# Fitting a nanobody to a DUF6265 domain

The nanobody covers a patch of strands and loops on a bacterial DUF6265 domain-containing protein, where aromatic and aliphatic side chains lie among charged and polar ones. All structures and affinity changes here are computed predictions, not measurements.

Target: MIVLLSAVNACTESKIDNFSFLEGIWKVENKELYESWEKTDSVTLSGSGYKMVNGKKMIHEQLTLTFTDSSVIYAAQVMDQNEGKAIPFTLNSSEKDVISFENPKHDFPQKIQYNQVHADTLLVNVLGSDNKGFSLKLIRVHR

Starting nanobody: QVQLQESGGGLVQPGGSLRLSCAASGTSGVILLMGWYRQAPGKERELVASISIVDDANYAESVEGRFTISRDNVKNTLYLQMNSLKPEDTAMYYCRDMMYGSWGQGTQVTVSS

Computed backbone of the complex, before any changes:
């Protein structure tokens, strides 16, 4: 029983550990725009999108990754928009070349993709139904 | 709530040019993706062009090469330069914050001889 419980916990913790590269502070190349992530419990990464204005952090977006037995849910809650409701995106585990969070019923975006191209560099794709959209290049901020 | 106000529409002859502007206000955050949509009488709104905070632009096939989208992030203003206008470009043009769905009131563009 203990071994079985440890195996189940290890599988869940192994899945979140595959996303540990997100932890830290990331800056959009050439912009004072930031995205930060931290592990807040054994099944949750919590993040925020923010800008720096006169030395003050101004959060515009709250983010979570929630790990369950069957799925990974990326949720975005935008300050000042959508009455504060979070928009969920589900990991497409069949996609092997990029981490892709998808909500095909959403108007835009329908996909949010993370690709770590170097240890210090993320490419984030924000895509609509025709796979058109935009990309952000995020550079890790070393503390 | 983001407030969007379009301007710059008008009547123009075929082959002419217009420049639309959209002023955004009422936001403490960042507008990551903005776009211009248009709606001709009896038709659905369609995306004409979009531009990201890092100036990545996309265009509808029908306007590519003729229209140029741009933004001024200091003034928080979106622009659409429309050249070589055709009668089929006649529509009400709308500015949108595409990440969050906010719309402007629209500005009419009419292309006729």
């Amino acid at each position: 029983m203990i071994v079985l419980l440890s195996a189940v916990n290890a599988c869940t913790e192994s899945k979140i550990d595959n996303f540990s590269f997100l932890e830290g502070i990331w800056k959009v190349e050439n912009k004072e725009l930031y995205e930060s992530w931290e592990k807040t419990d054994s099944v949750t990464l919590s993040g925020s999108g923010y800008k720096m204005v006169n030395g003050k952090k101004m959060i515009h977006e709250q983010l979570t990754l929630t790990f369950t037995d069957s799925s990974v849910i990326y949720a975005a809650q935008v300050m000042d928009q959508n009455e504060g409701k979070a928009i969920p995106f589900t990991l497409n585990s069949s996609e092997k070349d990029v981490i892709s969070f998808e909500n095909p019923k959403h108007d835009f975006p329908q996909k949010i993709q993370y690709n770590q191209v170097h240890a210090d560099t993320l490419l984030v794709n924000v895509l609509g139904s025709d796979n058109k959209g935009f990309s952000l290049k995020l550079i890790r901020v070393h503390r | 709530q983001v407030q969007l106000q379009e301007s710059g529409g008008g009547l123009v002859q075929p082959g002419g040019s217009l420049r639309l502007s959209c002023a955004a206000s009422g936001t403490s955050g960042v507008i990551l993706l903005m776009g211009w949509y248009r709606q001709a009488p009896g038709k659905e709104r369609e995306l004409v062009a979009s531009i990201s905070i890092v100036d990545d632009a996309n265009y509808a096939e029908s306007v590519e090469g003729r229209f140029t989208i741009s933004r001024d992030n200091v003034k928080n203003t979106l622009y659409l330069q429309m050249n070589s206008l055709k009668p089929e470009d006649t529509a009400m043009y709308y500015c949108r914050d595409m990440m969050y769905g906010s719309w402007g009131q629209g500005t009419q563009v009419t292309v006729s001889s």

Numbering is sequential along each chain, rather than by an antibody scheme. Changes are always to the binder, and each design is compared with the incumbent, the best so far.

## CDR1 and the target's strands

What does S28D/L33Y do in CDR1? Predicted affinity rises sharply, making this the incumbent. Binder Ser28 hydrogen-bonds to target Asp80; Asp28 instead bonds through its backbone to target Lys51, while binder Thr27 takes over Asp80. Binder Tyr33 keeps leucine's contacts with target Phe108 and Phe134 and adds Gly133. An aromatic ring plausibly suits those phenylalanines, though neither change is tested alone.

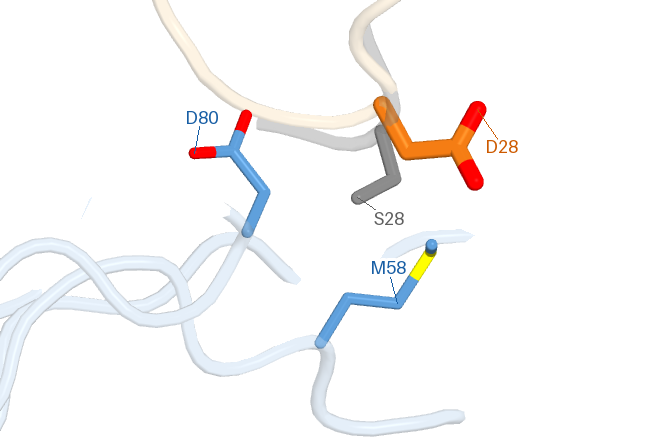
S28D near target Met58 and Asp80, with the old side chain gray, the new one orange and target residues blue. In every panel, a dashed line is a polar contact in that particular model; the text counts only contacts that most of the models share.

How does V30P fare in the same loop? Predicted affinity rises, and the change is kept. Proline retains valine's packing on target Leu33 and His60 but loses Lys51. Binder Gln1 and the Asp28 backbone gain target Asp80, while binder Asn58 loses a hydrogen bond to target Gly133. Proline may steady the loop in a useful shape.

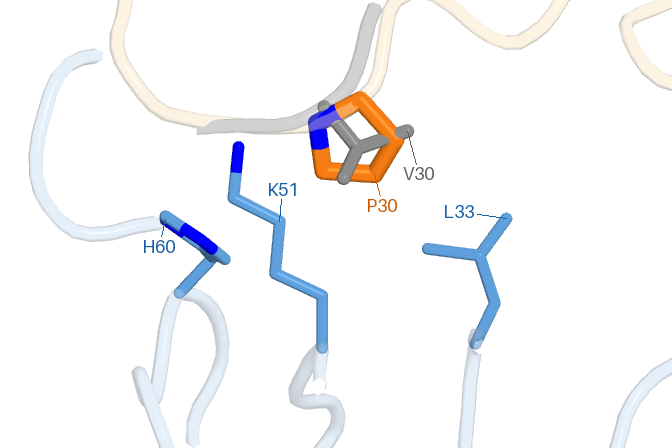
V30P with target Leu33, Lys51 and His60.

## The CDR3 and CDR1 contacts

What follows from M98E/M99F in CDR3? Predicted affinity falls steeply. Binder position 98 only grazes target Phe108, before and after. Met99 lies against target Phe108, Val126 and Phe134, whereas Phe99 trades Phe134 for Pro109. A rigid ring may fit less well than flexible methionine, and glutamate brings charge to a nonpolar neighbor.

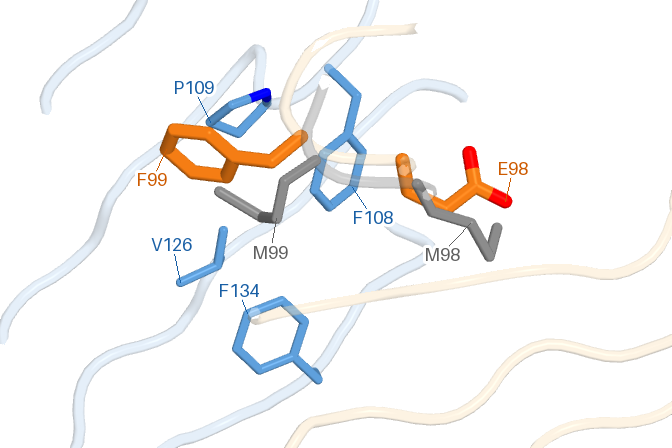
M98E/M99F with target Phe108, Pro109, Val126 and Phe134.

What about G29H in CDR1? Predicted affinity is essentially unchanged, so the incumbent stays. Glycine brushes target His60 and Asp80, while histidine rests against His60, Val78 and Gln81. Binder Gln1 loses target Asp80. There is room for a side chain, but added contact need not bring a gain.

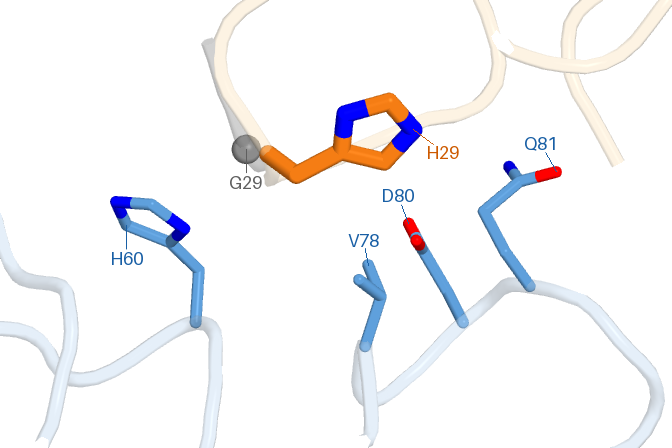
G29H with target His60, Val78, Asp80 and Gln81.

Where does the CDR3 pair M98E/Y100L lead? Predicted affinity falls. Binder Tyr100 covers target Val78 and Gln81, but the shorter leucine reaches only Gln81, and Glu98 again just skims target Phe108. A new hydrogen bond from binder Tyr33 to the target Gly133 backbone apparently does not compensate.

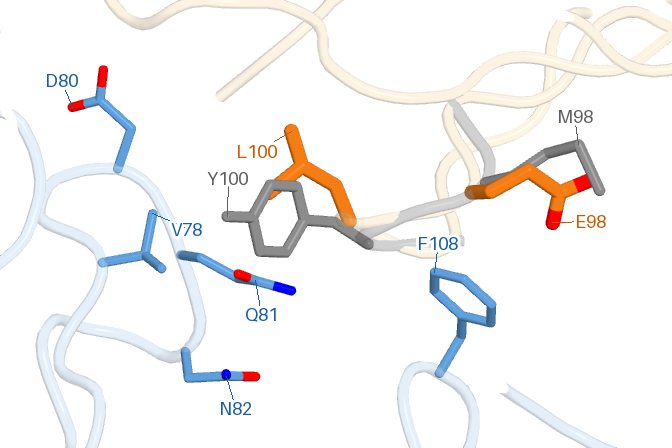
M98E/Y100L with target Val78, Asp80, Gln81, Asn82 and Phe108.

## Across the binding loops

How does G29S/Y33M/I53E/Y100L perform, spanning all three loops? Predicted affinity drops sharply. The complex cannot be placed reliably, so the new contacts are unknown. The design removes both interface tyrosines and puts a charge where binder Ile53 meets target Leu33. Any of these could contribute.

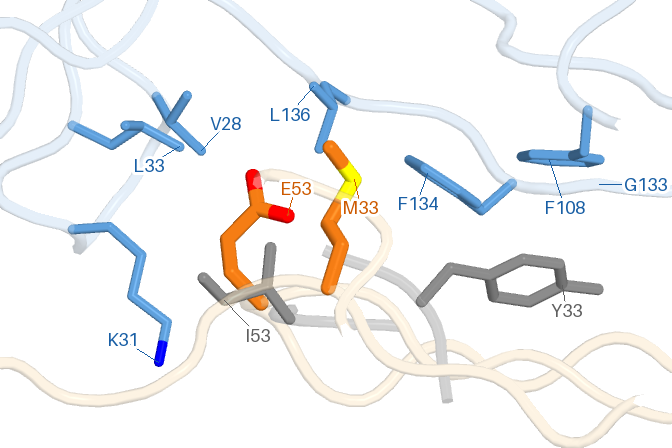
I53E and Y33M with target Val28, Lys31, Leu33, Phe108, Gly133, Phe134 and Leu136.

And T27Y/D28N/Y33R/Y100F, in CDR1 and CDR3? There is a large fall in predicted affinity, with no dependable binding pose. In the incumbent, binder Thr27 and Asp28 hydrogen-bond to target Asp80, and Tyr33 lies against the target's phenylalanines. Arginine may suit that nonpolar surface poorly, but the changes cannot be separated.

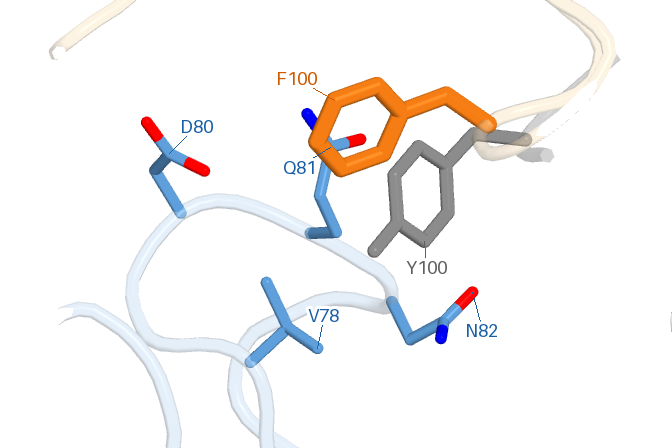
Y100F overlaid on the earlier design's pose, with target Val78, Asp80, Gln81 and Asn82.

What does S52L do in CDR2? Predicted affinity falls steeply. Binder Ser52 sits against target Phe134, and the leucine version yields no trustworthy pose. Although leucine generally pairs well with aromatic rings, this spot may have room only for a small side chain.

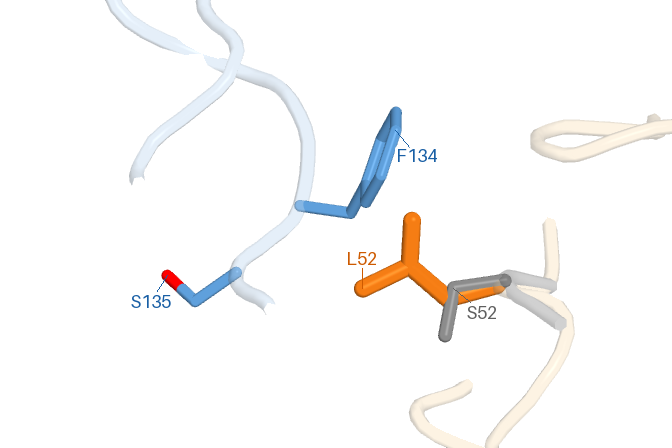
S52L overlaid on the earlier design's pose, with target Phe134 and Ser135.

What comes of D28Q/R96E, in CDR1 and CDR3? Predicted affinity falls. Binder Gln28 preserves the backbone hydrogen bonds to target Lys51 and Asp80. Arg96, however, forms a salt bridge with target Asp107, and Glu96 makes no lasting contact. The charge reversal is the likelier cause.

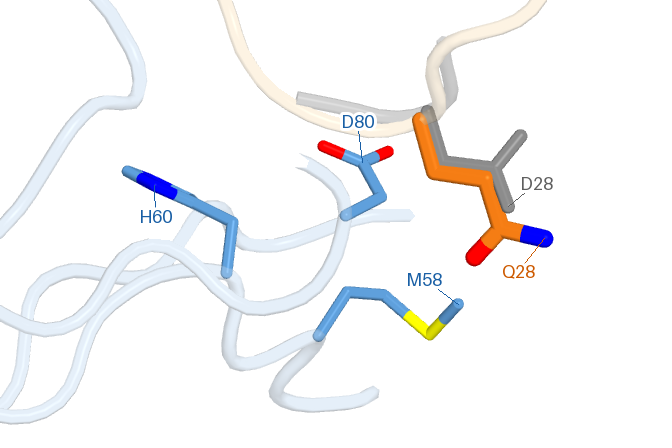
D28Q with target Met58, His60 and Asp80.

How does D28T/P30L/I53M/M98I compare? Predicted affinity is much lower. Binder Thr28 loses the backbone hydrogen bonds, and Leu30 abandons proline's packing on target Leu33 and His60. Met53 shifts from target Lys31 and Leu33 to Phe134 and Leu136. Ile98 settles on target Phe108 and binder Asp55 gains a salt bridge to Lys31, but these seem too little to offset CDR1's loosened grip.

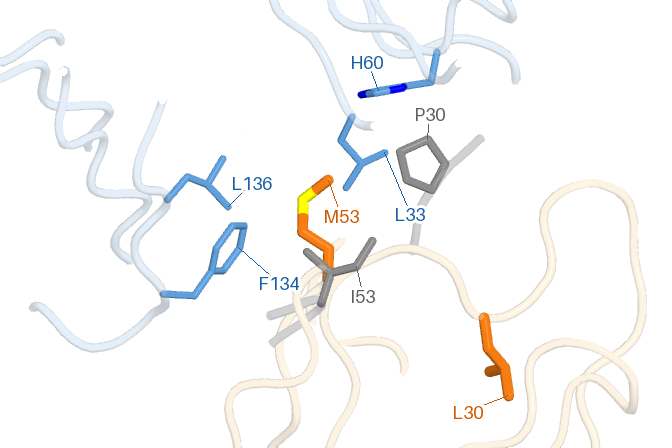
I53M and P30L with target Leu33, His60, Phe134 and Leu136.

What happens with L32G/Y100W, in CDR1 and CDR3? Predicted affinity falls sharply, and the pose becomes uncertain. Glycine removes the binder side chain that touches target Phe134 and may loosen the loop. Tryptophan may be too broad for tyrosine's place beside target Val78 and Gln81.

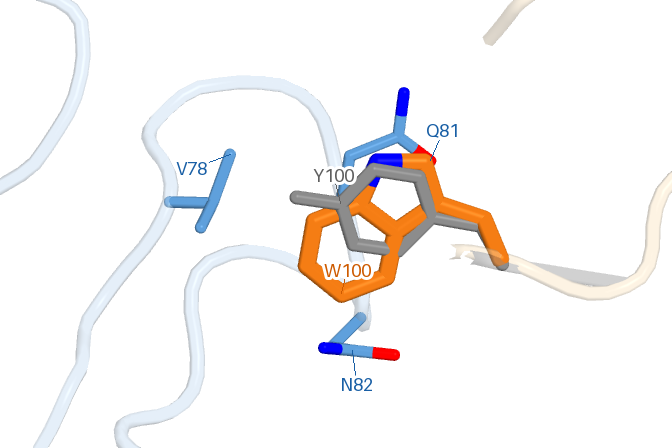
Y100W overlaid on the earlier design's pose, with target Val78, Gln81 and Asn82.

What about G29L/M98I, in the same two loops? Predicted affinity rises, giving a new incumbent. Binder Leu29 packs on target His60, Val78 and Gln81, and Ile98 presses on Phe108, which methionine only grazes. Binder Tyr33 gains a hydrogen bond to the target Gly133 backbone, while Gln1, Thr27 and Asp28 lose Asp80. Nonpolar packing probably outweighs those losses. Histidine at 29 reaches the same residues without benefit, so either leucine's chemistry or Ile98 may make the difference.

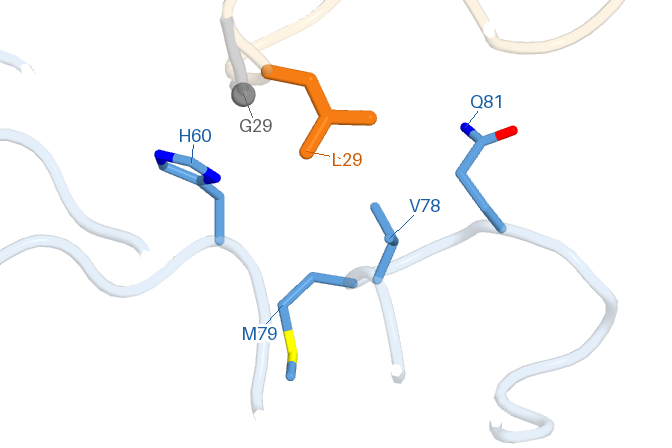
G29L with target His60, Val78, Met79 and Gln81.

## CDR2 and its neighbors

What is the effect of I53R in CDR2? Predicted affinity falls steeply. Binder Ile53 hydrogen-bonds through its backbone to target Lys31, while arginine gives no reliable pose. A long, positive side chain may be unwelcome beside that lysine and the nearby nonpolar residues.

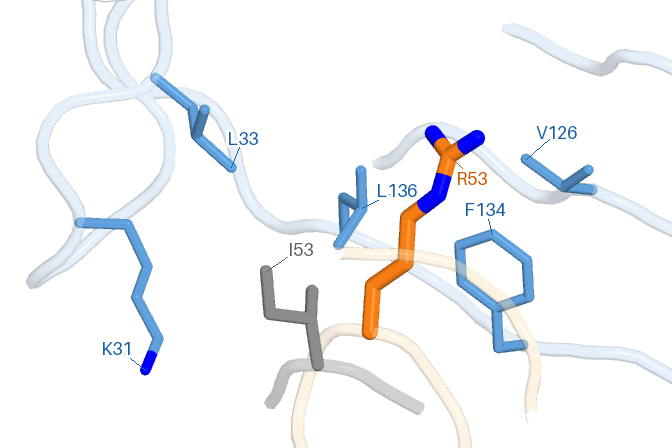
I53R overlaid on the earlier design's pose, with target Lys31, Leu33, Val126, Phe134 and Leu136.

How does M34L/A57T/Y59D/Y100R fare across the three loops? Predicted affinity rises, and all four changes are kept. Binder Arg100 retains tyrosine's packing on target Val78 and Gln81 and adds Asp80. It also hydrogen-bonds to the target Met79 backbone and, through its own backbone, to Gln81. Binder Leu29 shifts from target Val78 and Gln81 toward Met79, and Leu32 from Phe134 to His60. Binder positions 34 and 57 make no stable contact, and Asp59 merely brushes target Lys132. Arginine is thus the likeliest contributor, though it is not tested alone.

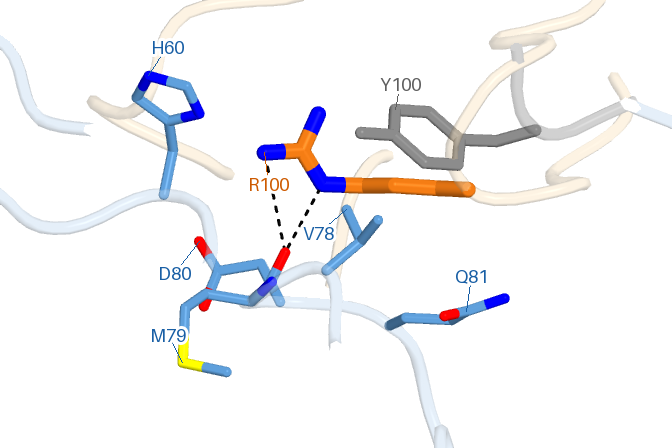
Y100R with target His60, Val78, Met79, Asp80 and Gln81.

What does L29S/P30V/D59Y/I98E bring? Predicted affinity falls, and the incumbent stands. Binder Ser29 keeps target His60 and hydrogen-bonds to Asp80, but gives up leucine's contacts with Met58 and Met79. Val30 loses target Lys51, Tyr59 drifts from Lys132, and Glu98 sets a charge against Phe108. Weaker nonpolar packing is a plausible explanation.

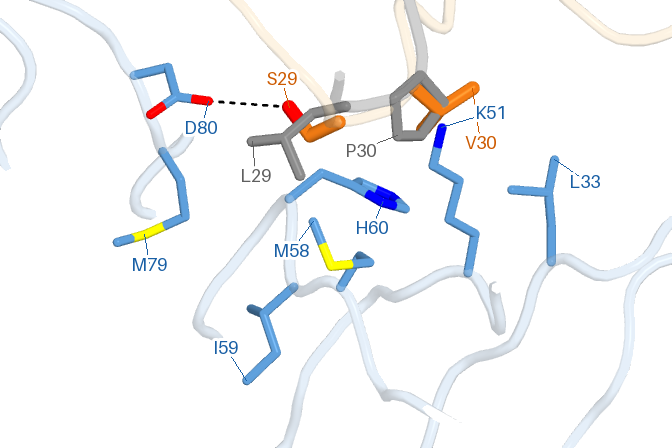
L29S/P30V with target Leu33, Lys51, Met58, Ile59, His60, Met79 and Asp80.

## The assembled interface

The best design comes from M34L/A57T/Y59D/Y100R and also carries S28D/L33Y, V30P and G29L/M98I. Its interface is confidently modelled, and its predicted affinity is far above the starting nanobody's.

Final nanobody: QVQLQESGGGLVQPGGSLRLSCAASGTDLPILYLGWYRQAPGKERELVASISIVDDTNDAESVEGRFTISRDNVKNTLYLQMNSLKPEDTAMYYCRDIMRGSWGQGTQVTVSS

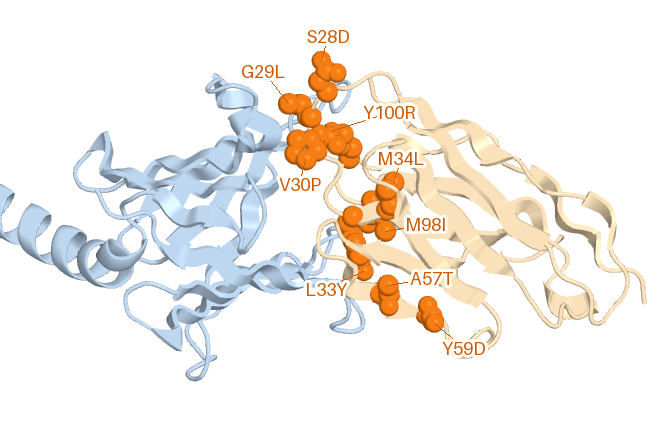
The final complex, with the target pale blue, the binder pale orange and side chains that differ from the start as orange spheres.

## What this target wants

The predictions favor nonpolar cover for target Phe108 and Phe134, supplied by binder Tyr33, Ile98 and flexible Met99, with a small serine at 52. Around target His60, they favor binder Leu29 and a rigid Pro30, with Leu32 retained. Binder Ile53 and Val54 provide nonpolar side chains near target Leu33 and Leu136.

Polar contacts complete the interface: binder Arg96 pairs with target Asp107, Arg100 reaches the backbone of target Met79, and Thr27 and the Asp28 backbone hold target Asp80 and Lys51, respectively.

The predictions argue most directly against leucine at binder position 52 and arginine at 53. Glutamate at 53, 96 or 98, phenylalanine at 99 and glycine at 32 also look best avoided, although each appears only alongside other changes.